# Mutating an antibody Fv against a mycobacterial sulfate adenylyltransferase domain

The target is a sulfate adenylyltransferase subunit 1 domain protein from Mycobacteroides abscessus, and the sequence used may cover just one domain. The site is a patch of strands bordered by loops.

Target: MDASRGDLIASLDVPDPVSELDGTVCWLADKPLKAGARLLLKHGTRTVPAIIGALVERFDEQNLSADPAPESLELNDIGQISIRLAEAISVDEYVDDRTAGSFLLIDPSSGNTLAAGLVGNALRAVELNRA

Starting Fv: VH: EVQLVQSGAEVKKPGASVKVSCKASGYTFEDDDIYWVRQAPGQGLEWIGEIKPDYGYTNFNEKFKSRATLTVDTSTSTAYLELSSLRSEDTAVYYCARDGPFDYWGQGTLVTVSS VL: DIQMTQSPSSLSASVGDRVTITCKASQNTKYIHAWFQQKPGKAPKGLIYSATRLQSGVPSRFSGSGSGTDFTLTISSLQPEDFATYYCQQINVNSDTFGQGTKVEIK

Modelled complex:
């Protein structure tokens, strides 16, 4: 009787899996984030190994501007980063789906949360990125 | 000034183990990962693995995973590479580097494996 | 595994020449692409990280470019101290891969 319900779930559109994504993160750890950091990305029930490819921007709250190509993200910094995953995952941009568009960065040894993140470029989406 | 100073050259026989040290200074040791790379005579660079000094988490090149051990002693700001079951093809200069990324390198440690 | 192929494997050049070294990755990645200089008997020295960003203290005659699979190191005006072997590197989640090296010799 419920084969149609199972078929409906299987027919729902899910994003094609990606092994690379961009995200806006708030850095929550005392240890600075630098390019090349290896850590875990947690999205929904999936936790996958990841590497931080680039620090693209850091939001400067005092000047309502973005600092391009920062050397690090420090505690409470908000920044745009690029991420490569060891396994592909299905994500949506946060502006399209709040649940499917959020993630955590996790310290692989301690299990501590290093950052909260939003898929896409939330700095530009809420922007604040003006000329 | 950031420095990574490695232990001296080693001569080993096949089947033995070697432990190379890398003492860091000039920065907060726990803030940056330590990479280990080797270079056989006349050859290019080969990644061995990395260690996160704050919690001791390691990641290895699969080639070395069964024979390499990476550790740290945060009280002395020192990282260690131990390579076991040595073979003649393990003869190389072994380097540590700070992942910032790779902005500072140790001077290298020659390990010679010969019967 | 990602393979990195450098071209050329060696070259001869004169002081003042523009030198270009290329590195091709076997897979398209957006990620950390680095360039290193190594002189005989010395440890490698970082030049470029994240494909285009100059390491601190590296002269501005060095530049990096490229994306996807194709990356280039350029020395705009070769100096006597630039005769060395140059390596590219790609850092991926589970592996780091170096190119085989390019030796730059004095003509």
């Amino acid at each position: 009787m419920d084969a149609s319900r199972g078929d409906l779930i299987a027919s729902l559109d899910v994003p094609d899996p990606v092994s690379e994504l961009d995200g806006t993160v708030c850095w929550l750890a005392d240890k600075p984030l630098k390019a090349g950091a290896r850590l875990l990305l947690k999205h929904g029930t999936r936790t996958v190994p990841a590497i931080i490819g680039a620090l693209v921007e850091r939001f400067d709250e005092q000047n309502l501007s973005a600092d391009p190509a920062p050397e690090s993200l420090e505690l409470n910094d908000i920044g745009q980063i690029s991420i490569r995953l060891a396994e592909a995952i299905s994500v949506d941009e946060y502006v399209d789906d709040r649940t499917a568009g959020s993630f955590l960065l996790i310290d692989p040894s301690s299990g501590n949360t290093l950052a909260a993140g939003l898929v896409g470029n939330a700095l530009r989406a809420v922007e604040l990125n003006r000329a | 000034e950031v420095q990574l100073v490695q232990s001296g050259a080693e001569v080993k026989k096949p089947g033995a183990s070697v432990k190379v040290s890398c003492k860091a200074s000039g920065y907060t040791f726990e803030d940056d990962d330590i990479y280990w790379v080797r270079q056989a005579p006349g050859q290019g660079l080969e990644w061995i693995g990395e260690i996160k000094p704050d919690y001791g988490y390691t990641n290895f090149n699969e080639k070395f995973k069964s024979r390499a051990t990476l550790t740290v002693d945060t009280s002395t700001s020192t990282a260690y590479l131990e390579l076991s079951s040595l073979r003649s093809e393990d003869t190389a200069v072994y380097y540590c580097a700070r992942d910032g990324p790779f902005d500072y390198w140790g001077q290298g440690t020659l390990v010679t494996v010969s019967s | 595994d990602i393979q990195m192929t450098q071209s050329p494997s060696s070259l001869s050049a004169s002081v003042g020449d523009r030198v270009t070294i290329t590195c091709k990755a076997s897979q398209n990645t957006k990620y950390i692409h680095a360039w290193f200089q190594q002189k005989p008997g010395k440890a490698p020295k970082g030049l470029i990280y994240s494909a285009t960003r100059l390491q601190s203290g590296v002269p501005s005659r060095f530049s990096g470019s490229g994306s996807g699979t194709d990356f280039t190191l350029t020395i705009s005006s070769l100096q006597p101290e630039d005769f060395a072997t140059y390596y590219c590197q790609q850092i991926n989640v589970n592996s780091d891969t170096f190119g085989q090296g390019t030796k730059v010799e004095i003509k």

Numbering runs sequentially along each chain shown, without an antibody numbering scheme. All structures and binding effects here are computed, and none is measured.

On the target, the strands present Arg38, Arg84 and a largely nonpolar stretch from Pro49 to Ala54. The loops contribute Lys31, Lys34, Asp107, Pro108 and Ser109. The heavy chain mostly faces these loops and the light chain the strands, with both reaching Arg38. Each round is compared with the parent sequence, the best design up to that point.

## Round 1: heavy Y57W

As far as predicted binding goes, heavy Y57W is strongly detrimental. Tyr57, in CDR-H2, rests against target Pro108 and Ser109, a natural pairing of an aromatic face with a proline ring. The tryptophan variant cannot be placed reliably, so its contacts are unknown. The larger ring may not fit this loop. The mutation is dropped.

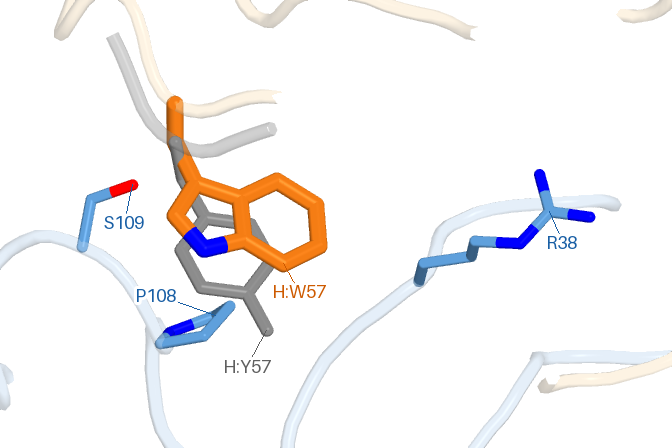
Heavy Y57W near target Arg38, Pro108 and Ser109, with the old side chain gray, the new one orange and target residues blue. These views use one predicted model apiece and draw its polar contacts as dashes; a bond that most other predictions lack is treated as absent in the text.

## Round 2: heavy Y35H and light R53W

Once heavy Y35H and light R53W are made, the binder is expected to grip more loosely than the parent. Heavy Tyr35, in CDR-H1, hydrogen bonds to target Arg38. Light Arg53, in CDR-L2, hydrogen bonds to the backbone of target Leu55 and lies against Ala69. A shorter histidine and a rigid tryptophan could each lose those bonds, but the variant's position is uncertain and the effects cannot be separated. Neither is kept.

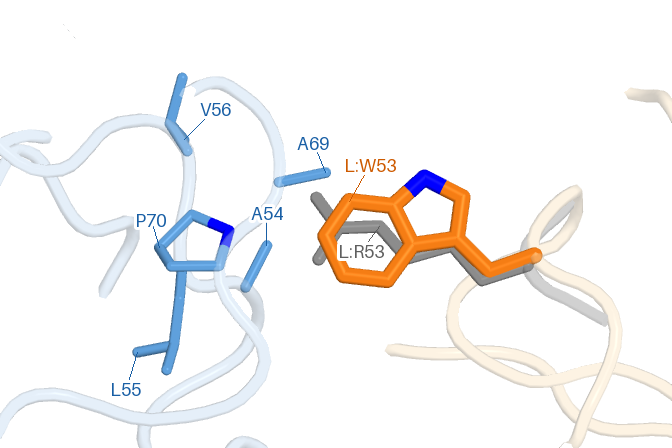
Light R53W, laid onto the earlier design's pose, near target Ala54, Leu55, Val56, Ala69 and Pro70.

## Round 3: heavy Y57R

The predicted effect of heavy Y57R on affinity is detrimental. A flexible, charged chain replaces the ring that covers target Pro108 and Ser109, and no dependable binding geometry emerges. Taken with round 1, this suggests that the loop suits tyrosine's particular size and shape. Tyr57 stays.

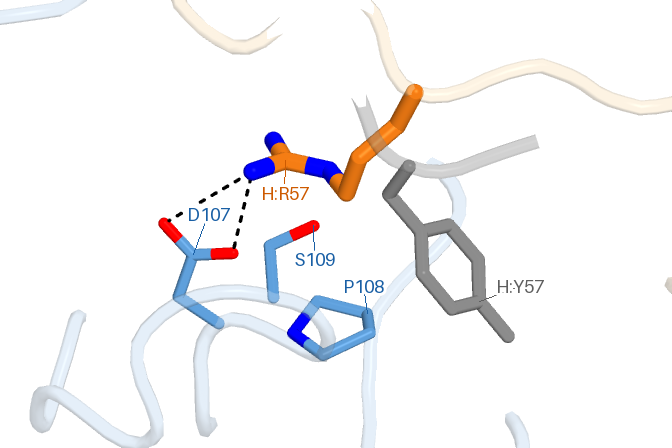
Heavy Y57R beside target Asp107, Pro108 and Ser109.

## Round 4: heavy D54E

With heavy D54E, the modelled hold on the target loosens. Asp54, in CDR-H2, forms a salt bridge with target Lys31 while sitting close to the like charge of target Asp107. Glutamate keeps the charge but extends it, perhaps away from the lysine or toward the aspartate. The model is too uncertain to say which. Asp54 is retained.

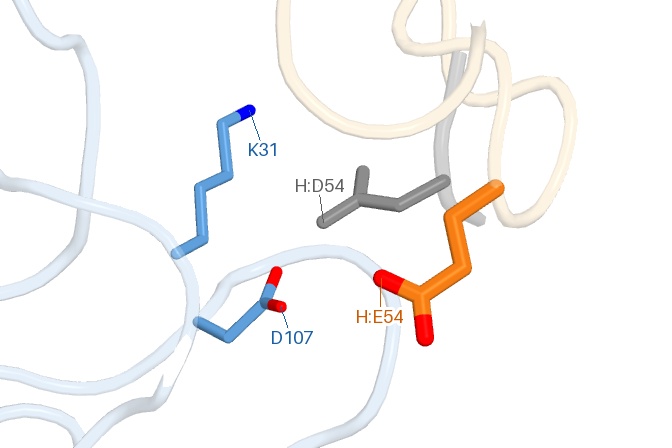
Heavy D54E with target Lys31 and Asp107.

## Round 5: light Y31R and I32D

With light Y31R and I32D in place, the binder is predicted to underperform the parent by a wide margin. In CDR-L1, Tyr31 leans on target Arg84, and Ile32 covers target Ile51 and Gly53. The variant has no trustworthy placement. Arginine could repel Arg84, and aspartate could bury a charge against nonpolar surface, so either might be responsible. Both are discarded.

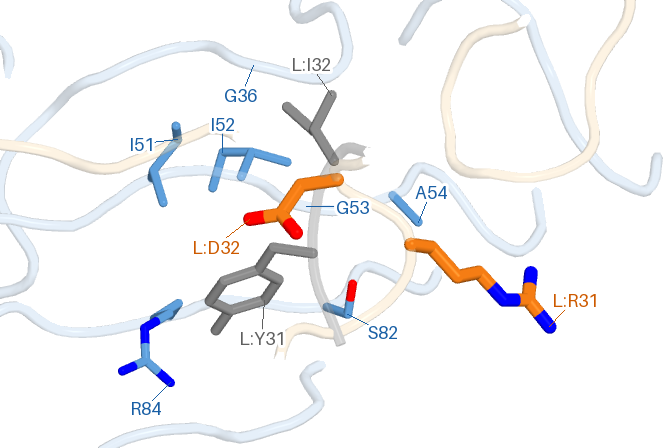
Light Y31R and I32D, laid onto the earlier design's pose, near target Ile51, Gly53, Ser82 and Arg84.

## Round 6: light N92H

The computed interface with light N92H is likely much worse than the parent's. Asn92, in CDR-L3, hydrogen bonds to target Arg38 through its backbone. Histidine has the same backbone atoms, so that contact does not explain the result, and the variant's own contacts are unresolved. Asparagine may help shape the loop, and it stays.

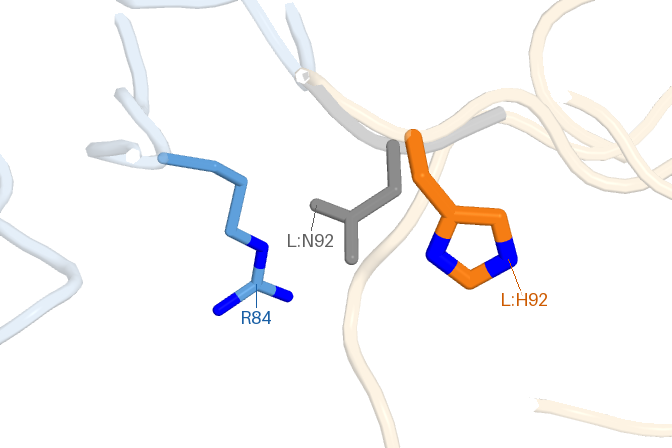
Light N92H near target Arg84.

## Round 7: heavy D32S and light N92Q

For predicted binding, heavy D32S together with light N92Q is highly detrimental. Serine cannot reproduce the salt bridge from heavy Asp32, in CDR-H1, to target Lys34. Glutamine lengthens light residue 92, whose backbone meets target Arg38. No convincing complex results. The loss agrees with round 6 but cannot be assigned to either mutation, and neither goes forward.

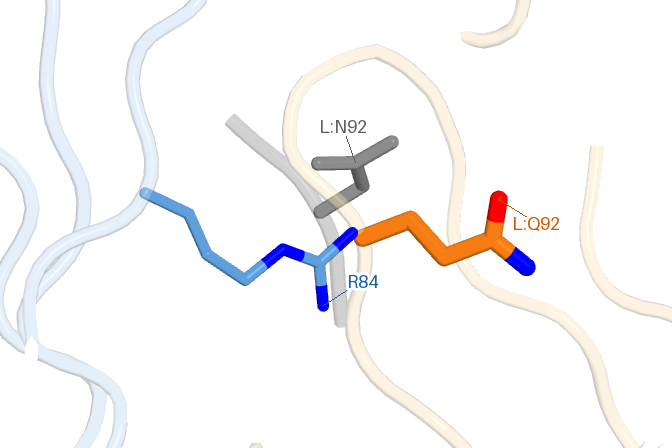
Light N92Q alongside target Arg84.

## Round 8: heavy Y35F

After heavy Y35F, the binder should grip less tightly than the parent, according to the prediction. Phenylalanine keeps the ring but lacks the hydroxyl that can hydrogen bond to target Arg38. Although the variant's orientation is unclear, the result suggests that the hydroxyl is useful, which also fits round 2. Tyr35 remains.

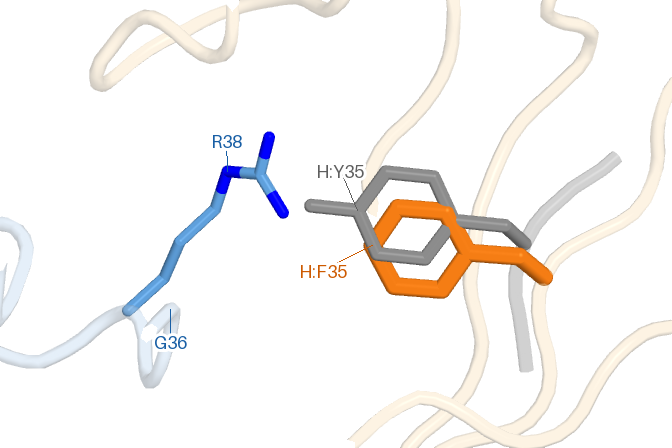
Heavy Y35F with target Gly36 and Arg38.

## Round 9: light V93E

The expected effect of light V93E on affinity is a large loss. Val93, in CDR-L3, nestles among target Pro49, Ala50, Ile51, Arg84, Leu85 and Ala86, while its backbone hydrogen bonds to Arg38. The glutamate variant finds no reliable fit. Despite the nearby arginines, this spot is mostly nonpolar, and burying a carboxylate here is probably costly. Valine is kept.

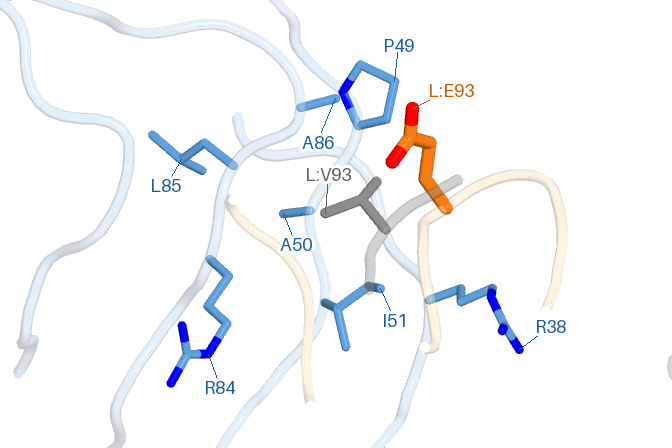
Light V93E among target Arg38, Pro49, Ala50, Ile51, Arg84, Leu85 and Ala86.

## Round 10: heavy Y55N

With heavy Y55N, the predicted hold on the target tightens. Tyr55, in CDR-H2, lies across target Asp107, Ser109 and Ser110. Asparagine still touches Ser109 and now hydrogen bonds to Asp107, while heavy Lys52 loses contact with target Pro108. A small hydrogen bond donor seems to suit this polar patch better than a broad ring. Y55N enters the parent sequence.

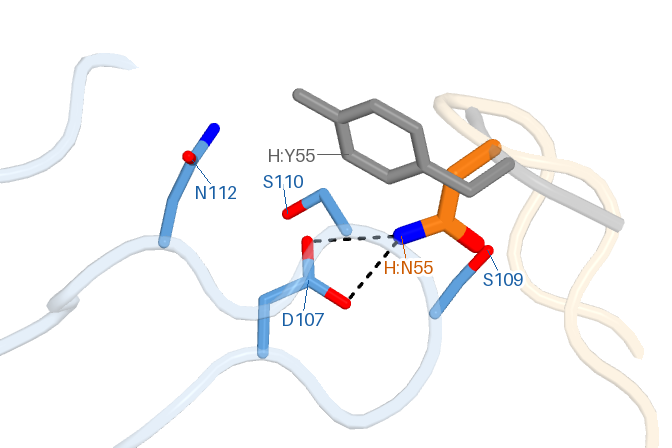
Heavy Y55N near target Asp107, Ser109, Ser110 and Asn112.

## Round 11: light Y31K

Carrying light Y31K, the binder appears in the model to underperform the parent. In the current parent, Tyr31 sits against target Gly53 and Ser82, whereas lysine only grazes Gly53. Light Lys30 gains a salt bridge with target Asp22, but this apparently does not make up for the lost packing. The mutation is set aside.

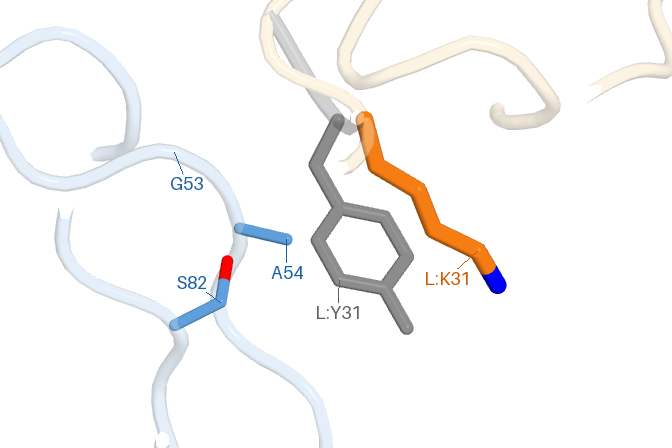
Light Y31K with target Gly53, Ala54 and Ser82.

## Round 12: heavy D54N

The modelled interface with heavy D54N is likely worse than the parent's. Asparagine removes the repulsion with target Asp107 and still touches target Lys31, but the salt bridge becomes a hydrogen bond. Heavy Asp31 also comes away from target Pro32. Together with round 4, this suggests that both the charge and the short reach of Asp54 matter. The parent is unchanged.

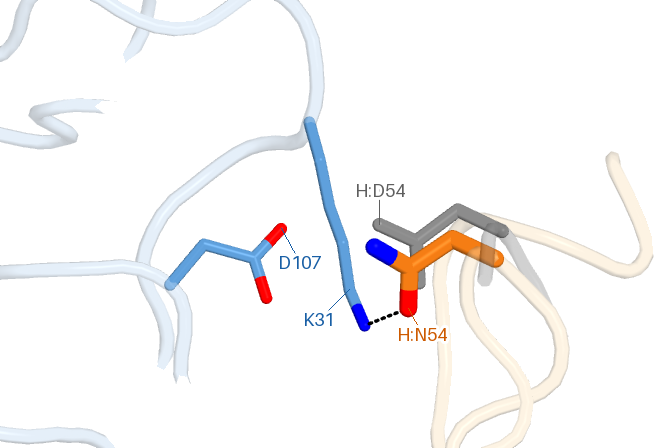
Heavy D54N beside target Lys31 and Asp107.

## Round 13: light I32L

In terms of predicted binding, light I32L is beneficial. Ile32 now contacts target Gly53 and Arg84, and leucine keeps both while also reaching Ile51. Branching farther from the backbone may let it cover this nonpolar surface more fully. The salt bridge from light Lys30 to target Asp22 also appears again. I32L joins the parent sequence.

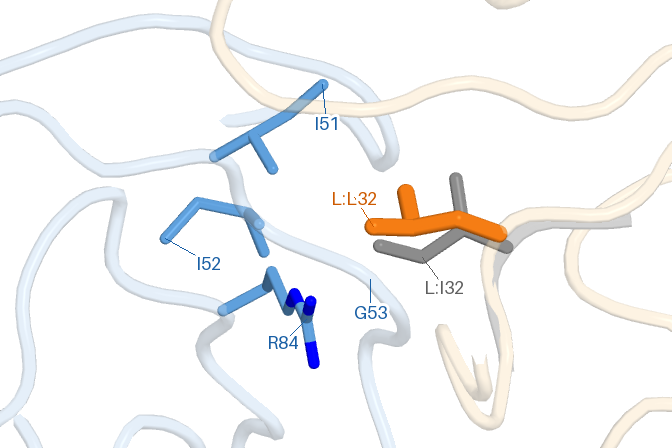
Light I32L with target Ile51, Ile52, Gly53 and Arg84.

## Round 14: light T29A

Once light T29A is made, the binder is predicted to grip more tightly than the parent. Thr29, in CDR-L1, only brushes target Glu20 and Arg84, and alanine just brushes Arg84. The gains lie elsewhere: light Lys30 forms a salt bridge with target Glu20, and the backbone of light Ser95 hydrogen bonds to target Arg38. The smaller side chain may let the neighboring loops settle. T29A is carried forward.

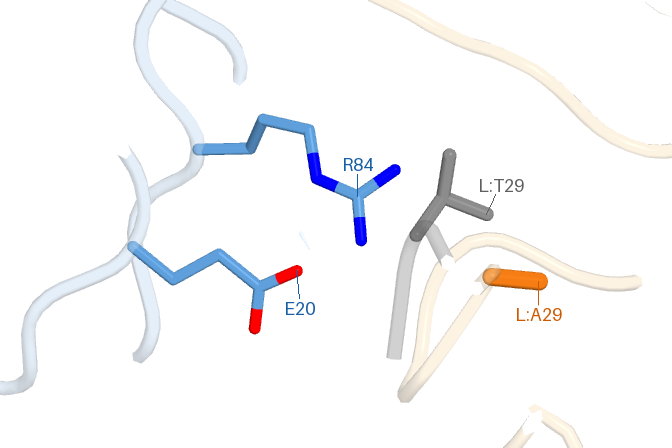
Light T29A near target Glu20 and Arg84.

## Round 15: light Y31D and I91K

The computed effect of light Y31D plus I91K on affinity is beneficial. Tyr31 rests on target Gly53, Ala54 and Ser82. Aspartate stays against Gly53 and Ala54 and hydrogen bonds to Ser82 and the Ala54 backbone. In CDR-L3, Lys91 keeps the contact that Ile91 makes with target Ile51, but brings a positive charge near Arg38. Light Ser50 loses its hydrogen bond to the backbone of target Gly53.

The aspartate's new bonds offer a plausible explanation, but neither mutation is tested alone, so neither can take the credit. Both are kept.

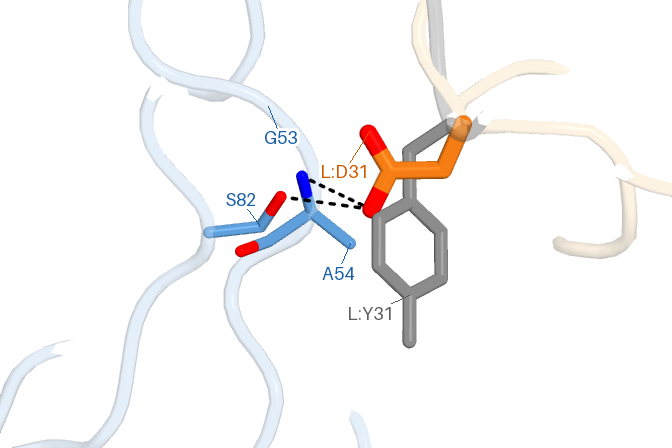
Light Y31D with target Gly53, Ala54 and Ser82.

## The resulting design

The best design carries heavy Y55N and light T29A, Y31D, I32L and I91K. It is predicted to bind far better than the starting Fv, and its interface is modelled with confidence.

Final Fv: VH: EVQLVQSGAEVKKPGASVKVSCKASGYTFEDDDIYWVRQAPGQGLEWIGEIKPDNGYTNFNEKFKSRATLTVDTSTSTAYLELSSLRSEDTAVYYCARDGPFDYWGQGTLVTVSS VL: DIQMTQSPSSLSASVGDRVTITCKASQNAKDLHAWFQQKPGKAPKGLIYSATRLQSGVPSRFSGSGSGTDFTLTISSLQPEDFATYYCQQKNVNSDTFGQGTKVEIK

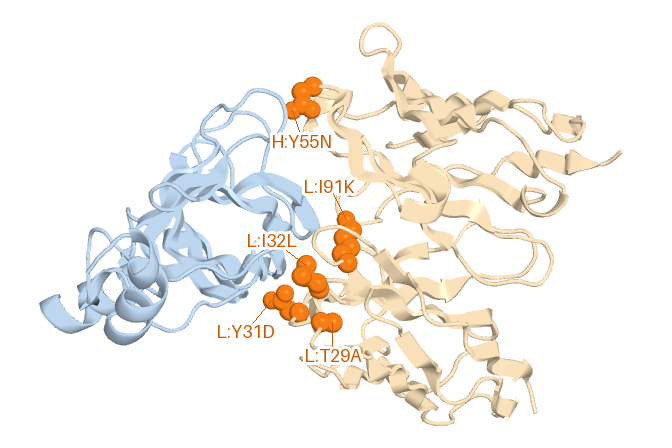
The whole final complex, with the target pale blue, the binder pale orange and side chains that differ from the start as orange spheres.

## What this target wants from a binder

The predictions favor acidic side chains facing the target's basic residues. In the final model, heavy Asp33 and Asp54 pair with target Lys31, heavy Asp32 with Lys34, and heavy Glu50 and light Asp96 with Arg38. The backbone of light Asn92 and Val93 also holds Arg38. Light Lys30 supplies the opposite charge for target Glu20 and Asp22.

On the strands, the models favor compact nonpolar residues: light Val93 among target Pro49, Ile51 and Ala86, and light Leu32 over Ile51 and Gly53. A small residue suits light position 29. Light Asp31 offers hydrogen bond acceptors to target Ser82 and the Ala54 backbone, though it is supported only in combination with light Lys91.

At the target loop from Asp107 to Ser109, the preference is for a small donor at heavy position 55 and tyrosine at heavy position 57. Heavy Tyr35 and light Asn92 also seem worth keeping, although Tyr35's bond to target Arg38 is absent from the final model.

The predictions argue against an acid at light position 93, lysine at light position 31, histidine at light position 92, tryptophan or arginine at heavy position 57, and lengthening or neutralizing heavy Asp54.